Engineer: The target is an acyl carrier protein from Actinomycetes: MRAIDYPRVLEEVEACWRDVAPTSAMTLAPHDNLFEGGADSFTFIRLVRSVEAACEVTLPLLEVFEDPQLATIARCVIEARRR

The starting binder is a nanobody, numbered sequentially along its chain: QVQLQESGGGLVQAGGSLRLSCAASGTISKINLRGWYRQAPGKEREFVATILLSSKAQYADSVKGRFTISRDNAKNTVYLQMNSLKPEDTAVYYCAVVDTGPDYEEYWGQGTQVTVSS

Predicted structure:
């Protein structure tokens, strides 16, 4: 993964998070666990769908669920685009 | 249509344990999130735990290390093992299913009371 691609994609993922997050959980660092940071099952699915739409990719739901971080989602976007 | 029935709630002293069950009936898509939420009097409903298929579980920070969610596919049942219970765990506990299909439907049980005395 190139350093230039990651920061741009992460910014897009962070924008999607801000759009779906409950007010009490708006601030997350890229490696914070989403569920520990205030997401619930609905927020998680909405985030995944929002990123898929914004970035025009299909994300691996199980992989993202097992390591549910904004950083992981960004990495998965980059990997999905290389296909 | 999905129907969910919780059981296992009750009164327990602080430090004790309870195991909640949530039996599901009806048609659920293959990929769904099963989870537990709780609502204390005067508070908003909050997330407790969730599990995808039979994979890794995710927990709210307040219960991590004390609660364990698990799933028995043969019985179509999800469990919440609650250990080291505290008075602040007192709430009505709801099980929920989030269907990840095209319609993105959610289903809720009726709730079971858990009361932890000090």
């Amino acid at each position: 993964m190139r350093a230039i691609d990651y920061p741009r994609v992460l910014e897009e993922v962070e924008a999607c998070w801000r759009d779906v997050a409950p007010t009490s959980a708006m601030t997350l660092a890229p490696h914070d666990n989403l569920f520990e940071g205030g997401a619930d099952s609905f927020t998680f699915i909405r985030l995944v769908r929002s990123v898929e739409a914004a970035c025009e990719v299909t994300l691996p739901l199980l992989e993202v669920f097992e390591d549910p971080q904004l950083a992981t989602i960004a990495r998965c976007v980059i990997e999905a685009r290389r296909r | 249509q999905v129907q969910l029935q919780e059981s296992g709630g009750g009164l327990v002293q602080a430090g004790g344990s309870l195991r909640l069950s949530c039996a599901a009936s009806g048609t659920i898509s293959k990929i769904n999130l099963r989870g537990w939420y709780r609502q204390a009097p005067g508070k908003e409903r909050e997330f407790v735990a969730t599990i995808l298929l039979s994979s890794k579980a995710q927990y709210a920070d307040s219960v991590k290390g004390r609660f364990t969610i698990s799933r028995d596919n043969a019985k179509n049942t999800v469990y919440l093992q609650m250990n080291s219970l505290k008075p602040e765990d007192t709430a009505v506990y709801y099980c929920a299913v989030v269907d990840t299909g095209p319609d993105y439907e959610e289903y809720w049980g009726q709730g079971t009371q858990v009361t932890v005395s000090s």

Where do they meet?

Analyst: On a mostly helical surface of the target, where Phe35, Phe42, Ile45, Leu61, Leu62 and Phe65 offer hydrophobic packing and Asn33, Glu36, Asp40, Ser41, Arg49 and Glu66 offer polar partners. All three nanobody CDRs take part, along with its framework. Every structure and outcome here is computed, and none comes from an assay.

Engineer: Is the L33F mutant, in CDR1, worth pursuing for binding?

Analyst: Yes, it is predicted to bind better and becomes the incumbent. Leu33 packs against the target's Ser41, Ile45 and Phe65, while Phe33 trades Ile45 for Phe44. The ring plausibly suits those aromatic neighbours, although the binder's Tyr37 loses a hydrogen bond to the target's Ser41 backbone.

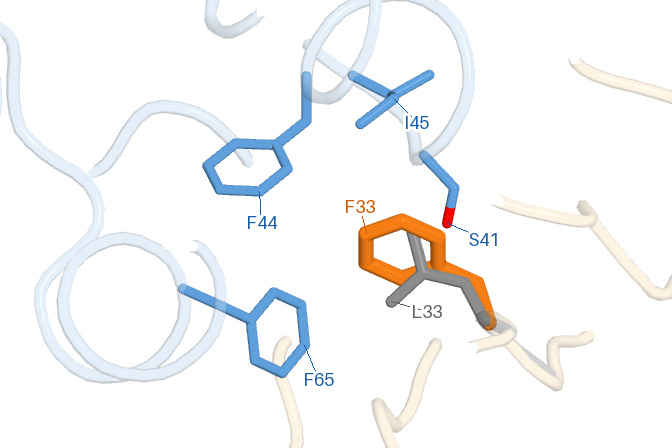
L33F beside target Ser41, Phe44, Ile45 and Phe65, with the old side chain gray, the new one orange and target residues blue. Dashes in these pictures mark polar contacts in a single prediction; some don't hold up in repeat predictions, and the text doesn't count them.

Engineer: Would G101Y, in CDR3, bind weaker or stronger than the incumbent?

Analyst: Weaker, by the prediction. Neither glycine nor tyrosine makes steady target contact here. The binder's Tyr104 comes away from target Arg49, so the effect may be indirect, through loop shape.

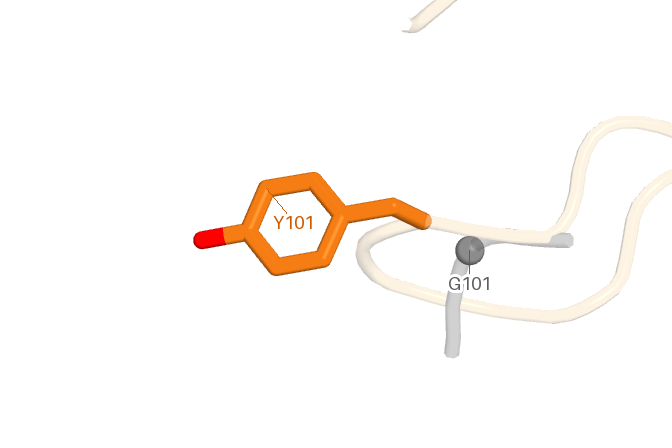
G101Y, with no target residue close enough to draw.

Engineer: Does combining L52V and K56R in CDR2 with E106L in CDR3 gain or lose affinity?

Analyst: It loses predicted affinity. Arg56 improves on lysine's glancing contact, forming a salt bridge with target Glu66 and a hydrogen bond to the Leu62 backbone. But the shorter Val52 no longer reaches target Leu61, and Leu106 gives up glutamate's packing on target Phe42. Those losses may outweigh the gains, though no swap is isolated.

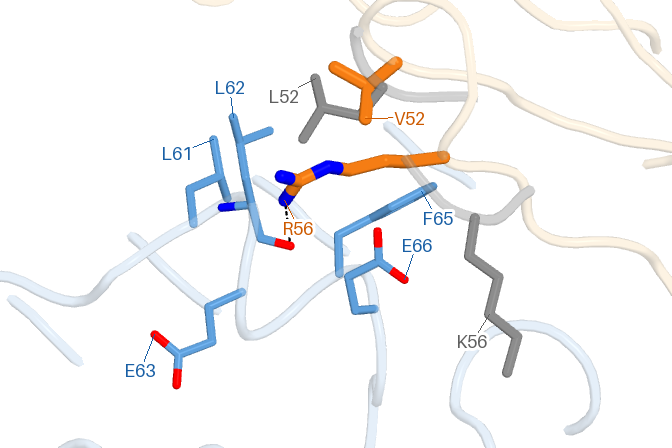
L52V and K56R with target Leu61, Leu62, Glu63, Phe65 and Glu66.

Engineer: Real talk, is Q58E in CDR2 bad news for binding?

Analyst: Yes, modelled binding suffers badly. Gln58 hydrogen-bonds to the target's Asn33 and Phe65 backbone, and packs on Phe35, Phe65 and Pro68. Glutamate loses the backbone bond and the Pro68 contact. It lacks glutamine's amide NH₂, so it probably has nothing to donate to a backbone carbonyl.

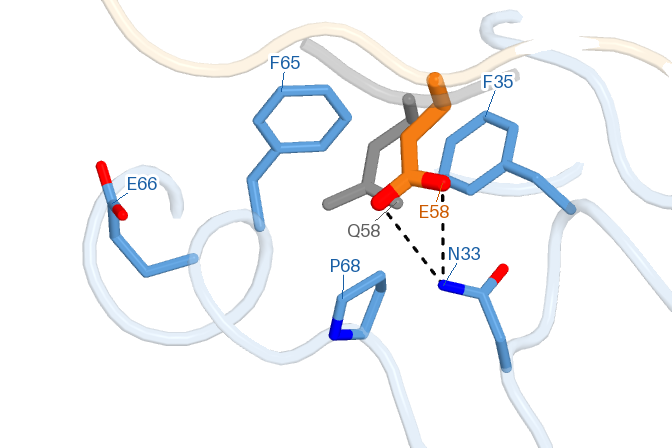
Q58E with target Asn33, Phe35, Phe65, Glu66 and Pro68.

Engineer: How does Q58F fare against the incumbent?

Analyst: Far worse in the prediction. The mutant has no reliable docked arrangement, so its contacts can't be read. A bulky ring unable to replace glutamine's hydrogen bonds is a plausible cause.

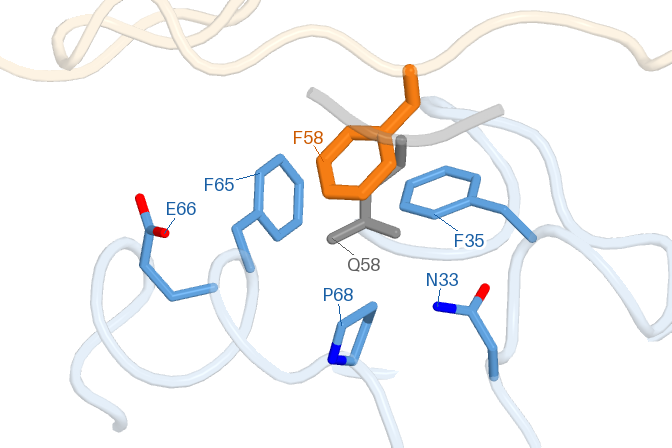
Q58F with target Asn33, Phe35, Phe65, Glu66 and Pro68.

Engineer: Do K56Q and Y59E, both in CDR2, raise, lower or preserve binding?

Analyst: They sharply lower predicted binding. Gln56 packs on target Phe65, which lysine only brushes, while Glu59 loses tyrosine's light touch on target Phe35 and Glu36. The binder's Leu52 also parts from target Leu61. Together the swaps make the binder more negative near target Glu36 and Glu66, which may be the trouble.

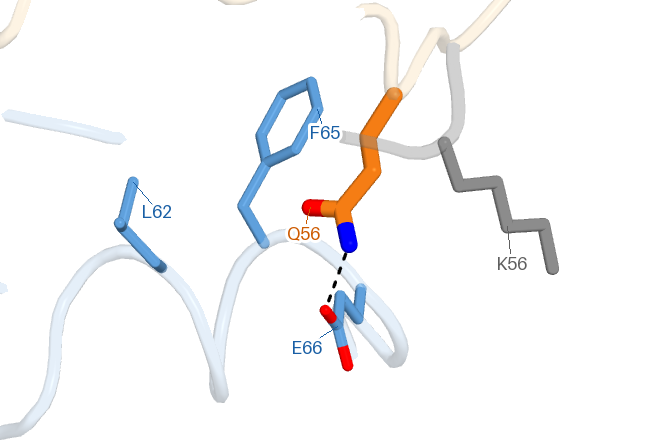
K56Q with target Leu62, Phe65 and Glu66.

Engineer: Is a mutant with I31L in CDR1 and E106Q in CDR3 worth pursuing?

Analyst: Yes, computed binding improves, and both swaps join L33F in the incumbent. Leu31 rests against target Leu61, which isoleucine only grazes. Gln106 keeps glutamate's packing on target Phe42 while removing a negative charge in the vicinity of target Asp40. Either change could be helping.

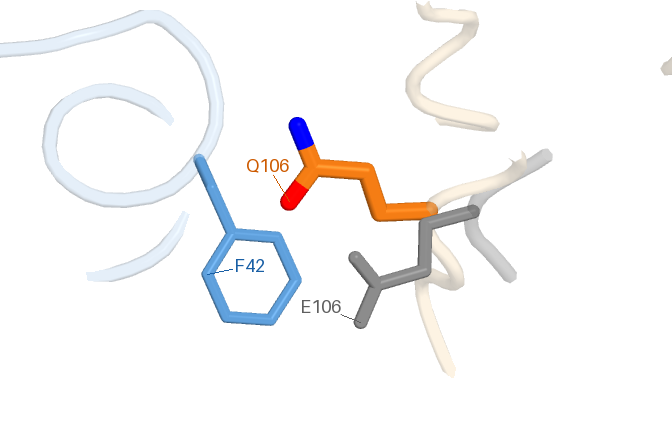
E106Q with target Phe42.

Engineer: Would I51P and L53F in CDR2, plus Y104F in CDR3, bind weaker or stronger?

Analyst: Much weaker, the prediction says. Position 51 skims target Phe65 either way. Phe53 goes beyond leucine's faint contact, packing on target Leu62 and Phe65 and bonding through its backbone to Glu66. But position 104 drops target Phe42, Arg46 and Arg49, keeping only Ile45, and the binder's Leu31 and Phe33 lose their previous grip on target Leu61, Ser41 and Phe44. The binder may be sitting differently.

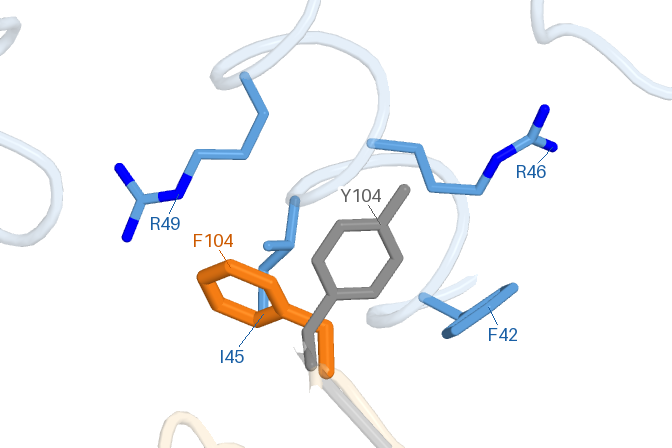
Y104F with target Phe42, Ile45, Arg46 and Arg49.

Engineer: Does Y104F alone gain or lose affinity?

Analyst: Neither; predicted affinity is about the same, and the incumbent stays. Phenylalanine retains target Phe42, Ile45 and Arg46, though not Arg49. The hydroxyl seems dispensable, which suggests the preceding mutant's drop involves its CDR2 swaps.

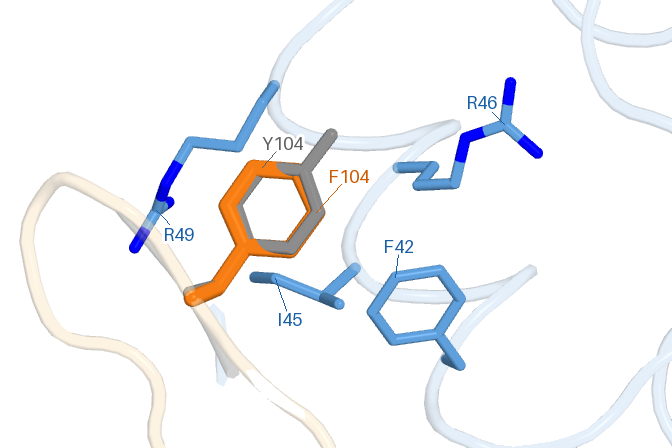
Y104F alone with target Phe42, Ile45, Arg46 and Arg49.

Engineer: Real talk, are G101Y, Y104P and E105T together bad news?

Analyst: No, good news: predicted binding rises, and all three CDR3 swaps enter the incumbent. Tyr101 still has no steady contact. Pro104 keeps target Phe42 and Ile45 but releases Arg46 and Arg49, and Thr105 brushes Phe42, where glutamate makes no lasting contact. The binder's Pro102 gains a backbone hydrogen bond to target Arg49, so proline at 104 may help set a favorable loop shape. G101Y is unfavorable alone in an earlier background, so context may matter.

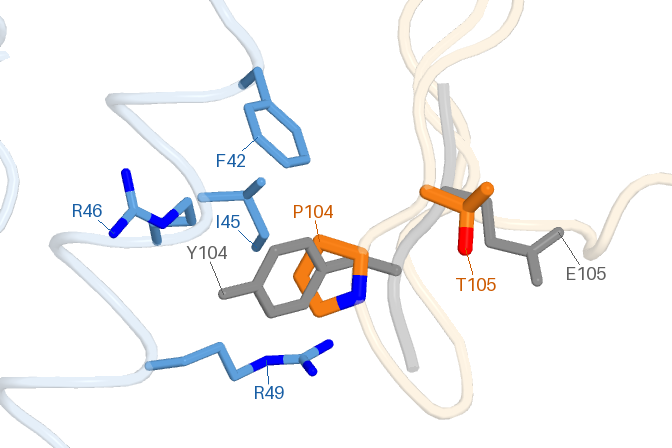
Y104P and E105T with target Phe42, Ile45, Arg46 and Arg49.

Engineer: Briefly, how does Q106R fare?

Analyst: About equally in the model, so Gln106 stays. Arginine keeps the packing on target Phe42 and adds a salt bridge to Asp40. However, the binder's Pro102 loses its bond to target Arg49, and its Val98 leaves target Ser41. The changes may cancel.

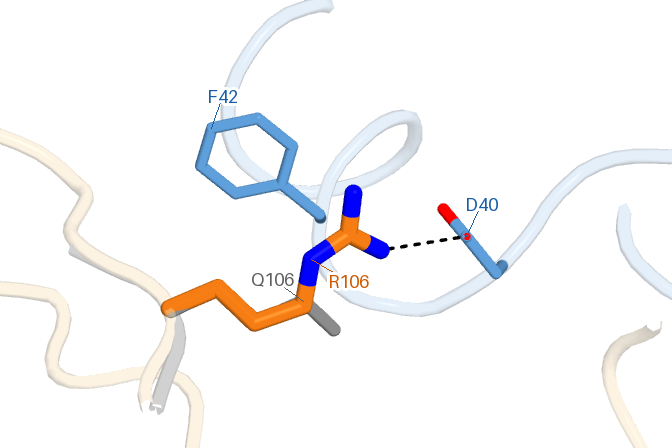
Q106R with target Asp40 and Phe42.

Engineer: Does P104E raise, lower or preserve binding?

Analyst: It roughly preserves predicted binding and isn't adopted. Glutamate keeps target Ile45, loses Phe42 and forms a salt bridge with Arg49. The binder's Thr100 and Pro102 both lose their backbone bonds to that arginine, so one way of holding it apparently replaces another.

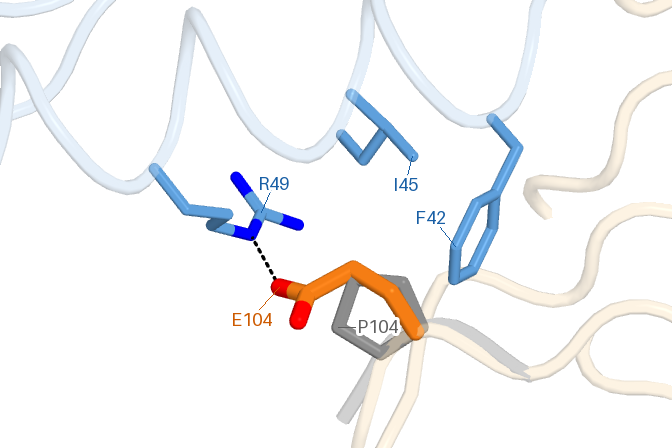
P104E with target Phe42, Ile45 and Arg49.

Engineer: Is F33W with Q58N worth pursuing?

Analyst: No, it is predicted to bind far worse. Trp33 adds target Ile45 and Leu61 to phenylalanine's contacts, while the binder's Leu52 loses that same Leu61. Asn58 keeps both of glutamine's hydrogen bonds but no longer reaches target Pro68. Crowding by tryptophan or the shorter amide could be responsible; this pair can't separate them.

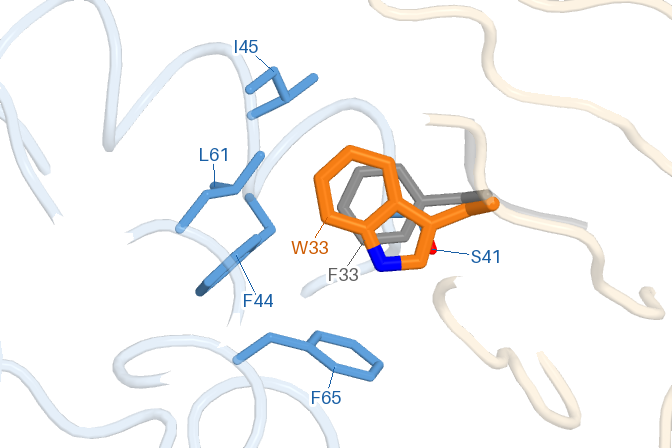
F33W with target Ser41, Phe44, Ile45, Leu61 and Phe65.

Engineer: Would I28L, in CDR1, bind weaker or stronger?

Analyst: Probably neither; the predictions are roughly equal, and Ile28 stays. Neither side chain steadily touches the target. The binder's Leu31 loses target Leu61 and its Pro102 loses the bond to target Arg49, without evident cost.

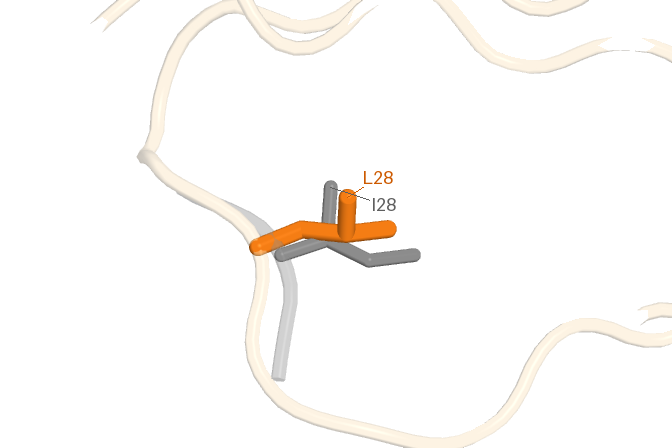
I28L, with no target residue close enough to draw.

Engineer: Does P104Y gain or lose affinity?

Analyst: It loses predicted affinity. Tyrosine regains target Arg46 and Arg49 alongside Phe42 and Ile45, but the binder's Pro102 loses its backbone bond. This isolates proline as preferable to tyrosine in this loop, perhaps through its shape. That bond can't be the whole explanation, since other mutants shed it harmlessly.

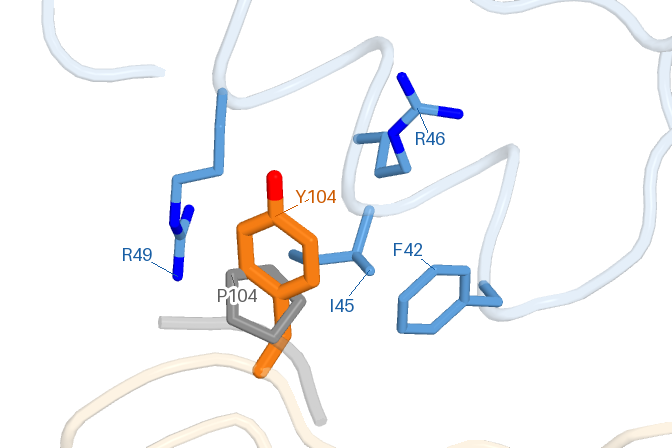
P104Y with target Phe42, Ile45, Arg46 and Arg49.

Engineer: Real talk, is I51V in CDR2 bad news?

Analyst: No, it's neutral news for predicted binding, and Ile51 stays. Both side chains just graze target Phe65. The binder's Ser55 picks up target Leu62, to no clear benefit.

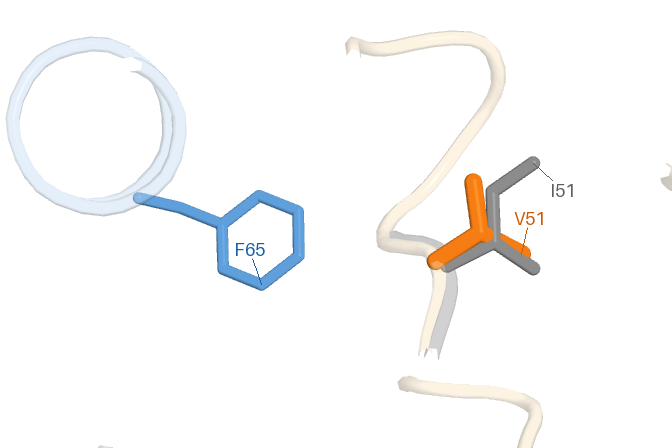
I51V with target Phe65.

Engineer: Which design comes out best overall?

Analyst: The one carrying I31L, L33F, G101Y, Y104P, E105T and E106Q. It is predicted to bind far better than the start, with a confidently modelled interface. Its sequence is: QVQLQESGGGLVQAGGSLRLSCAASGTISKLNFRGWYRQAPGKEREFVATILLSSKAQYADSVKGRFTISRDNAKNTVYLQMNSLKPEDTAVYYCAVVDTYPDPTQYWGQGTQVTVSS

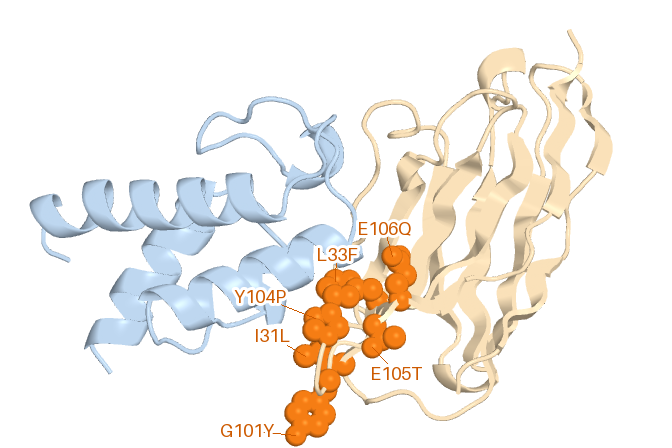
The final complex, with the target pale blue, the binder pale orange and side chains that differ from the start as orange spheres.

Engineer: What does this target want from a binder?

Analyst: The predictions favor hydrophobic cover around the target's Phe44, Leu61, Leu62 and Phe65, supplied by phenylalanine at binder position 33 and leucines at 31 and 52. They also favor glutamine at 58, whose amide bonds to target Asn33 and the Phe65 backbone while reaching Pro68. Binder Tyr37, Phe47 and Thr50 cover target Phe35, Asp40 and Ser41, and binder Lys64 pairs with target Glu36, though these positions go unvaried.

In CDR3, the preferred arrangement has Val98, Pro104 and Gln106 against target Phe42, with the backbones of Thr100 and Pro102 holding target Arg49.

The predictions argue against glutamate or phenylalanine at binder position 58 and, less directly, against extra negative charge in CDR2 or proline at 51. Added salt bridges or bulk bring no predicted gain in the mutants that give up other contacts along the way.